Client: The target is a DUF86 domain-containing protein from Leptospira: MFAEFLFYCKELEKFIYQNQIQEFEENSQDAFFAEQFLEMIHKESLKIPASEKAKYPKVPWKKIDSFWQEDLARAYEYIDRRALYSICAHEIPRIIKEWK

The starting nanobody is: QVQLQESGGGLVQAGGSLRLSCTTSGFTDGIYIMSWFRQAPGEEREFVGAISNRLSWTDYADSVEGRFTISRDNAKNTFYLQMNSLKTEDTAVYYCARTNRLMGKYIRSGEGGVWGQGTQVTVSS

Folding the sequences together gives this model.
């Protein structure tokens, strides 16, 4: 049920760690790939029934299912790169740990 | 071992079209980038374009943008290079290459990747 969702989470964690990414620069390829990973995580989460999501209440399903819209606020058509990095480097690893 | 096999090369008149295929086999887990490169006689190898196996991402060299399209068919483990409006300058051996290093310098150079053996494309005037 969660296999594809977790696959993209773990691949994003690997992308950040293996490339030693500590921040996203403006118009960087790293930020673009990170957004693509989050899009896939979002899409896979939308396929998961609410009853299954309820088994993992510490996972921020509402944020994920809204594509982190409140966190990533797009003022003047720009995405918040600090929020993007925090999601990828901190939140995603915490989400993965809920299946340990 | 990942193995790559190109096919679809041949002789075509300028202005024509050709579709190359790159079929992957072996261990292919994870997210990777499949790139196309070409090398004409006496020249260095040139990046043509790239696509991810799982992400919505593509990249093209300026010299082919608008004329070439890269696509994938995951059910067949195959990647395609559709070449339209071919010019004699497009004559080269075309290679596909795979990298799991998602950084531009590895993607556009093919450094450290797995390579196919190449397929010849000849564009006649």
């Amino acid at each position: 049920m969660f296999a594809e969702f977790l696959f993209y989470c773990k691949e994003l964690e690997k992308f950040i760690y293996q490339n030693q990414i500590q921040e996203f620069e403006e118009n960087s390829q790293d930020a673009f790939f990170a957004e693509q990973f989050l899009e896939m995580i979002h899409k896979e989460s939308l396929k998961i029934p609410a009853s299954e999501k309820a088994k993992y209440p510490k996972v921020p399903w509402k944020k994920i299912d809204s594509f982190w819209q409140e966190d990533l606020a797009r003022a003047y058509e720009y995405i918040d790169r600090r929020a993007l990095y925090s999601i990828c480097a901190h939140e995603i690893p915490r989400i993965i740990k809920e299946w340990k | 071992q990942v193995q790559l096999q190109e096919s679809g090369g041949g002789l075509v008149q300028a202005g024509g079209s050709l579709r190359l295929s790159c079929t992957t086999s072996g261990f292919t887990d994870g997210i990777y980038i499949m790139s196309w490169f070409r090398q004409a006689p006496g020249e260095e190898r040139e990046f043509v374009g790239a696509i991810s196996n799982r992400l919505s991402w593509t990249d093209y060299a300026d010299s082919v943008e608008g004329r070439f399209t890269i696509s994938r068919d995951n059910a067949k483990n195959t990647f395609y290079l559709q070449m339209n409006s071919l010019k004699t300058e497009d004559t080269a051996v075309y290679y596909c290459a795979r990298t799991n290093r998602l950084m531009g310098k590895y993607i556009r150079s093919g450094e450290g990747g797995v390579w196919g053996q190449g397929t010849q494309v000849t564009v006649s005037s």

Consultant: All structures and effects on binding described here are computed predictions, not laboratory measurements.

Client: With residues numbered sequentially along each chain, what does R54F+L55M do in the nanobody's CDR2?

Consultant: It is predicted to bind far more weakly. Binder Arg54 forms a salt bridge with target Glu4, a hydrogen bond to Tyr8 and a contact with Phe7, while binder Leu55 rests on target Phe33, Gln36 and Phe37. Phenylalanine cannot supply those polar bonds, a plausible cost, though the variant has no reliable pose. The starting design remains the template, the best so far on which each variant is built.

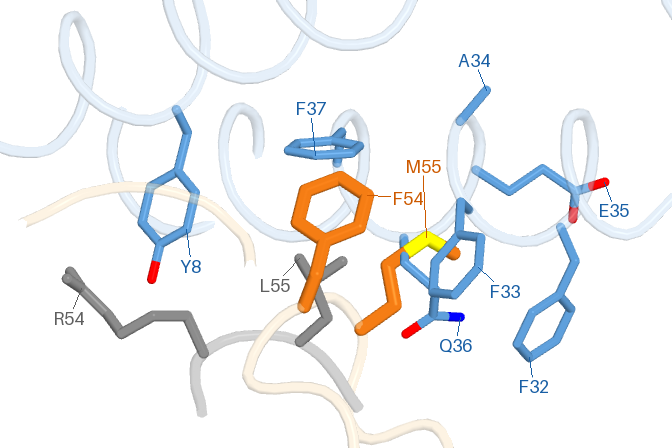
R54F+L55M is overlaid on the template's pose near target Tyr8, Phe33, Gln36 and Phe37, with old side chains gray, new ones orange and target residues blue. Dashes in these pictures mark polar contacts in a single prediction; only those that persist from model to model count as bonds in the text.

Client: What about L55I+S56H, in the same loop?

Consultant: The pair is predicted to be strongly deleterious. Binder Ser56 has a backbone hydrogen bond with target Gln36. Isoleucine's earlier branching or histidine's bulk might disturb that stretch, but the new contacts are uncertain.

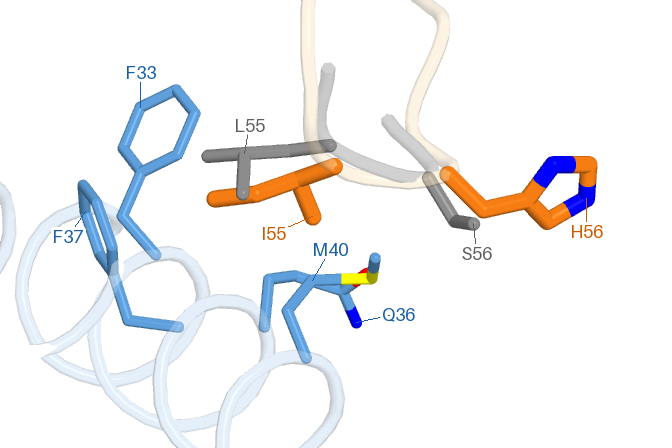
L55I+S56H is overlaid on the template's pose beside target Phe33, Gln36 and Phe37.

Client: And I33A+R54W?

Consultant: Much weaker binding is predicted, with no dependable placement. Binder Ile33, in CDR1, leans on target Phe33. Alanine may be too short to reach that ring, and tryptophan cannot replace arginine's charge opposite target Glu4.

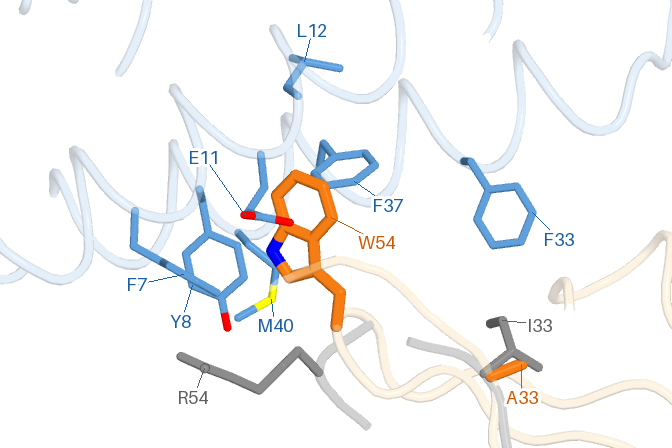
I33A+R54W is superimposed on the template's pose near target Phe7, Tyr8 and Phe33.

Client: How does R54G+I107G fare?

Consultant: It is predicted to bind far more weakly. Glycines remove both the Arg54 side chain and that of CDR3's Ile107, which also covers target Phe33. Lost contacts and looser loops could each contribute, although the bound arrangement is unresolved.

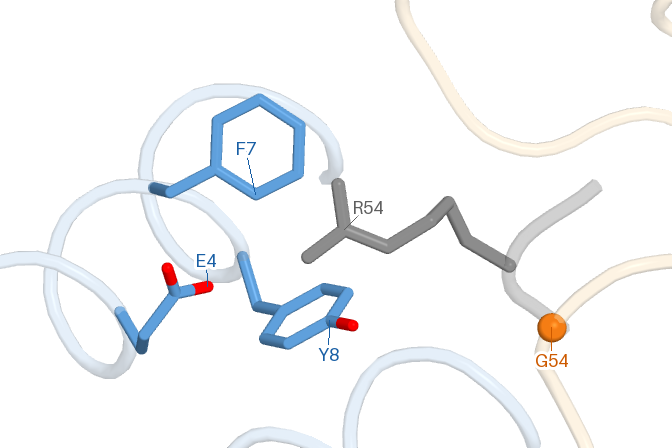
R54G is shown with target Glu4, Phe7 and Tyr8.

Client: What happens with I31L+L102N?

Consultant: These swaps are predicted to be highly deleterious. In CDR1, Ile31 nestles among target Phe7, Tyr8, Glu11 and Phe37. In CDR3, Leu102 meets target Phe15, Phe33 and Phe37. Polar asparagine probably suits those rings poorly, and leucine changes the shape at 31, but no trustworthy pose tests either idea.

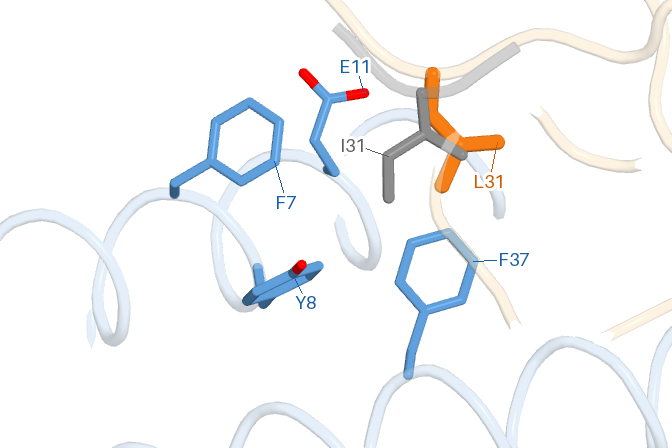
I31L appears among target Phe7, Tyr8, Glu11 and Phe37.

Client: And R54W+W57I?

Consultant: This variant is predicted to bind more weakly. Binder Trp57 lies against target Phe32 and Phe33, and isoleucine offers them less surface, while the charge at 54 disappears. With the placement uncertain, contacts don't explain why this loss is milder than the earlier ones.

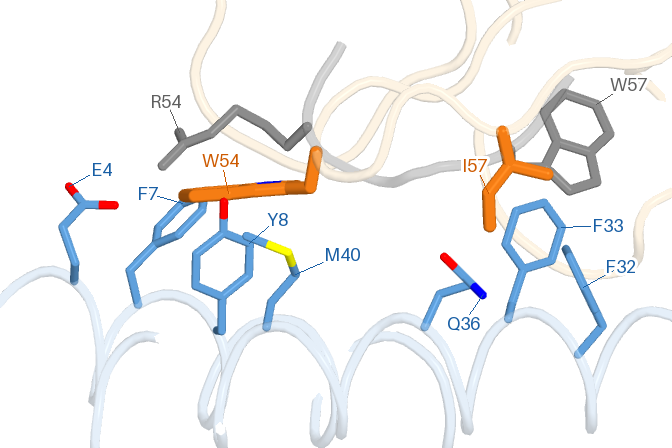
R54W+W57I is laid over the template's pose near target Glu4, Tyr8, Phe32 and Phe33.

Client: What does R54K+S56Q give?

Consultant: A large predicted drop in binding, without a clear pose. Lysine keeps the positive charge but lacks arginine's flat, multi-donor head, which may be needed to engage target Glu4 and Tyr8 together. The binder's new Gln56 could also be responsible.

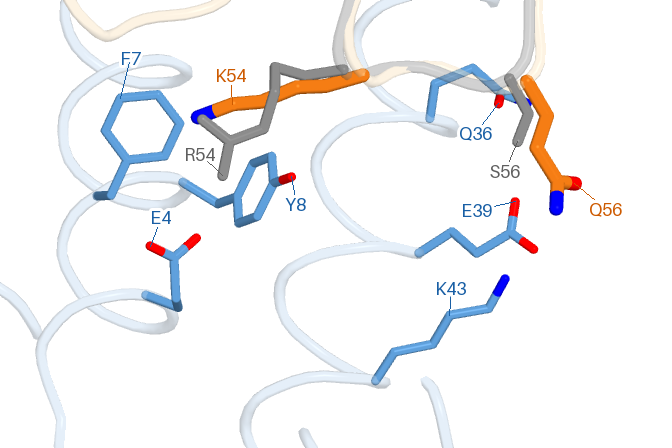
R54K+S56Q is overlaid on the template's pose beside target Glu4, Tyr8 and Gln36.

Client: How about I31V+L102M?

Consultant: It is predicted to bind more tightly and becomes the template. Binder Val31 gives up the contact with target Tyr8 but keeps Phe7, Glu11 and Phe37, including the backbone hydrogen bond to Glu11. Binder Met102 touches the same phenylalanines as leucine. A smaller residue at 31 or a more flexible one at 102 may settle more comfortably against the rings, but their effects aren't separated.

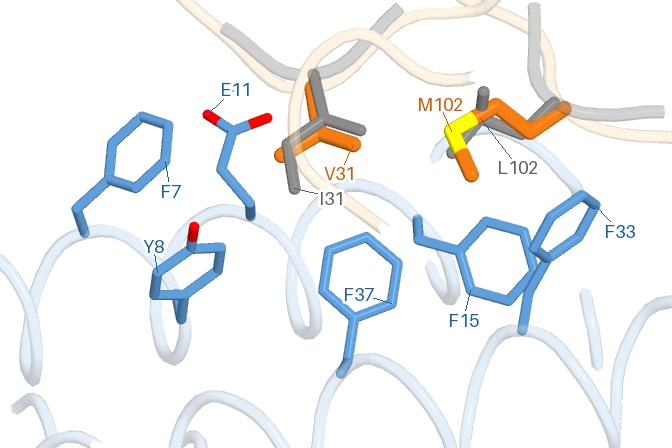
I31V+L102M is shown with target Phe7, Tyr8, Glu11, Phe15, Phe33 and Phe37.

Client: On that template, what does G30Q+N100Y do?

Consultant: It is predicted to be strongly deleterious. Gly30 in CDR1 only grazes target Phe7 and Glu11, and Asn100 in CDR3 just brushes target Gln18. Larger side chains might crowd the interface or reshape the loops, though their positions cannot be established.

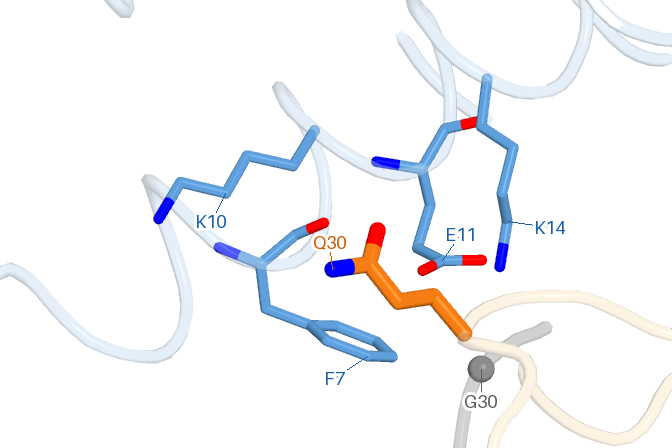
G30Q is superimposed on the template's pose near target Phe7, Lys10, Glu11 and Lys14.

Client: And V31D+M103N?

Consultant: Binding is predicted to be far weaker, with no settled pose. Aspartate would put a negative charge among the target's aromatic rings and beside Glu11, probably a poor match. In CDR3, shorter asparagine may also lose Met103's contact with target Asn19.

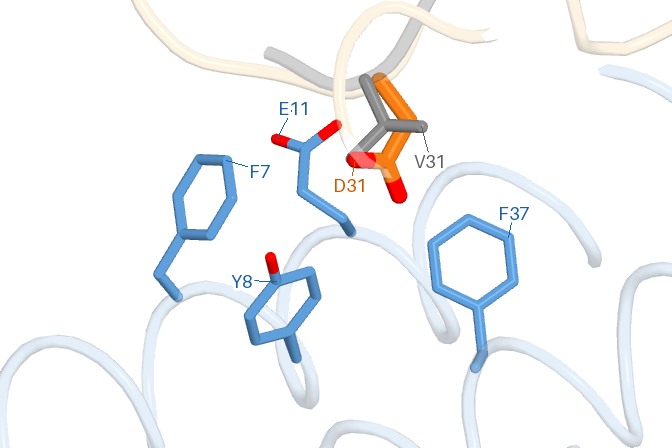
V31D is laid over the template's pose among target Phe7, Tyr8, Glu11 and Phe37.

Client: What about S56D+G104S?

Consultant: The pair is predicted to be about neutral, so the template stays. Binder Asp56 retains the backbone hydrogen bond to target Gln36, which needs no particular side chain. In CDR3, Gly104's backbone bond to target Gln29 gives way to a glancing contact from serine. That bond may be dispensable, or the swaps may offset each other.

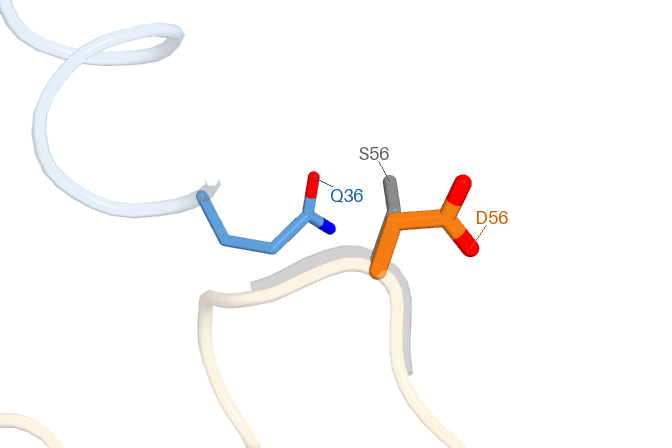
S56D appears beside target Gln36.

Client: How does G30W+M102L compare?

Consultant: It is predicted to bind much more weakly and cannot be placed reliably. Leucine at 102 already fits the target's phenylalanines in the starting design, so suspicion falls more on bulky tryptophan replacing Gly30, although losing methionine may contribute.

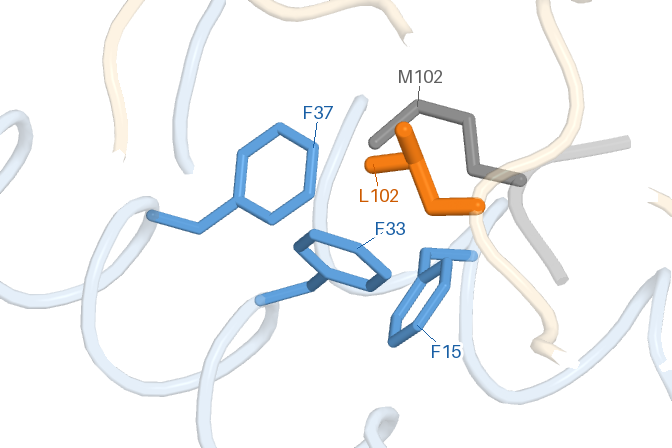
M102L is shown against target Phe15, Phe33 and Phe37.

Client: And V31K+M102L?

Consultant: The predicted effect is severely deleterious. Lysine could in principle pair with target Glu11, but a long, charged chain probably fits badly where valine meets target Phe7 and Phe37. No credible pose confirms this, and the swap at 102 may share the blame.

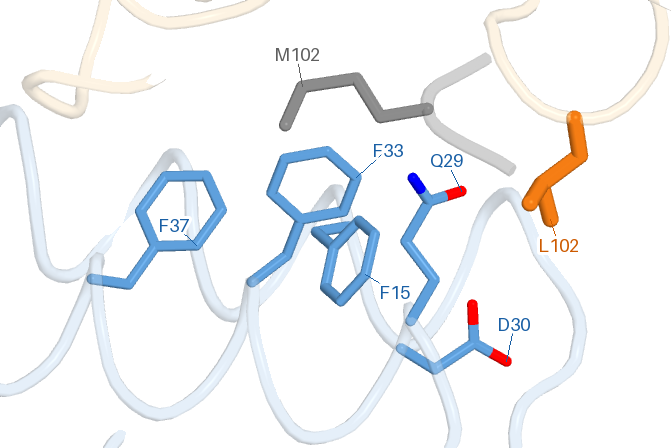
M102L is overlaid on the template's pose near target Phe15, Phe33 and Phe37.

Client: What comes of V31I+S56D?

Consultant: It is predicted to bind more weakly. Binder Ile31 regains target Tyr8, and Asp56 keeps the backbone bond to target Gln36, so the contacts don't explain the decline. Since S56D also occurs in the neutral variant, the result hints that valine suits position 31 better, despite touching less.

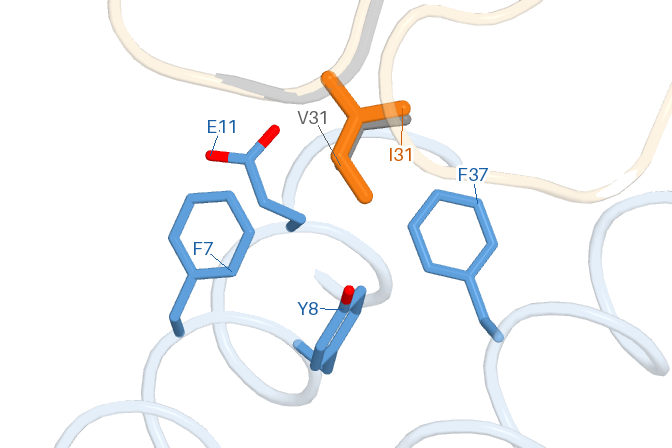
V31I appears with target Phe7, Tyr8, Glu11 and Phe37.

Client: What about G30Y+R54L?

Consultant: Far weaker binding is expected, and the geometry is uncertain. Leucine cannot reproduce arginine's polar bonds to target Glu4 and Tyr8, while tyrosine puts a large ring where the binder has only glycine. Either could account for the loss.

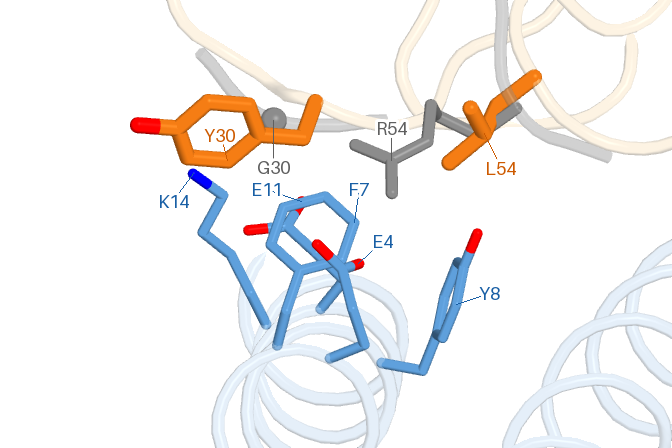
G30Y+R54L is shown near target Glu4, Phe7, Tyr8 and Glu11.

Client: And V31R+M103K?

Consultant: This combination is predicted to be highly deleterious. Both swaps replace nonpolar side chains with positive ones, near target Phe7 and Phe37 at 31 and target Asn19 at 103. Partly burying those charges may be costly, though there is no firm pose to judge from.

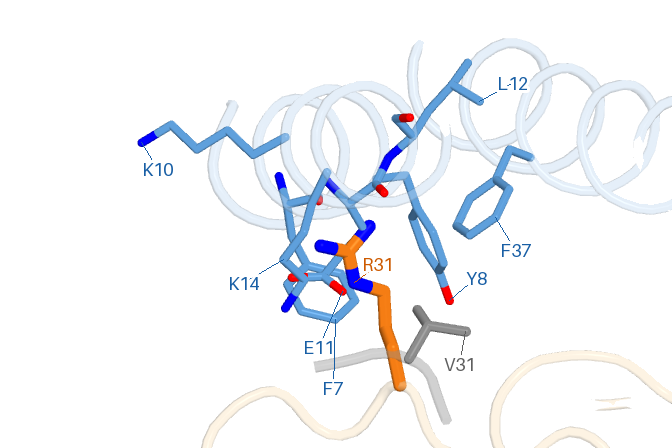
V31R is superimposed on the template's pose beside target Phe7, Glu11 and Phe37.

Client: What does S56P+W57Y do?

Consultant: It is predicted to bind more tightly, and both swaps carry forward. Binder Pro56 keeps the backbone hydrogen bond to target Gln36 and now also presses against that residue. Binder Tyr57 preserves the aromatic contacts with target Phe32 and Phe33, and nearby binder Arg54 gains a backbone hydrogen bond to target Tyr8. Proline may hold CDR2 in a favorable shape, but neither swap can be credited alone.

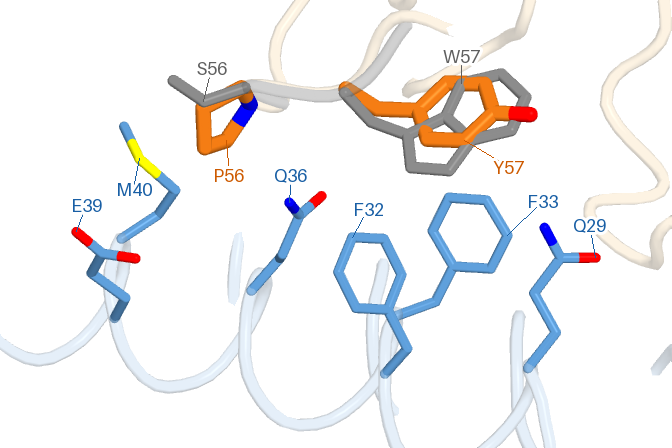
S56P+W57Y is shown with target Phe32, Phe33 and Gln36.

Client: Which design is best overall?

Consultant: The one carrying I31V+S56P+W57Y+L102M. It is predicted to bind far more tightly than the start, with moderate confidence in the modelled interface. Its sequence is: QVQLQESGGGLVQAGGSLRLSCTTSGFTDGVYIMSWFRQAPGEEREFVGAISNRLPYTDYADSVEGRFTISRDNAKNTFYLQMNSLKTEDTAVYYCARTNRMMGKYIRSGEGGVWGQGTQVTVSS

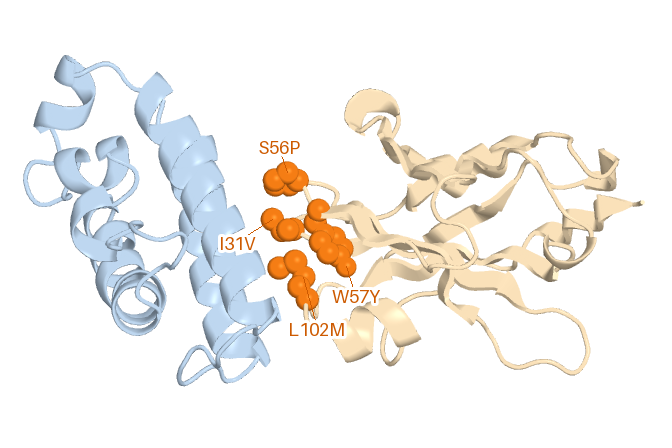
The final complex shows the target in pale blue and the binder in pale orange, with side chains that differ from the start as orange spheres.

Client: So what does this target want from a binder?

Consultant: The predictions favor nonpolar side chains fitted to its phenylalanine-rich helices. That means compact valine at binder position 31 against target Phe7 and Phe37, flexible methionine at 102 against target Phe15, Phe33 and Phe37, and an aromatic ring at 57 against target Phe32 and Phe33, best as tyrosine paired with Pro56. Binder Leu55, Met103 and Ile107 complete the packing.

For polar contacts, they favor arginine at 54, linking target Glu4 and Tyr8, and backbone hydrogen bonds from 31 and 56 to target Glu11 and Gln36. They disfavor variants that replace Arg54, enlarge Gly30, put a charge at 31, or make 102 or 103 polar. Because the swaps come in pairs, each of these preferences remains an inference.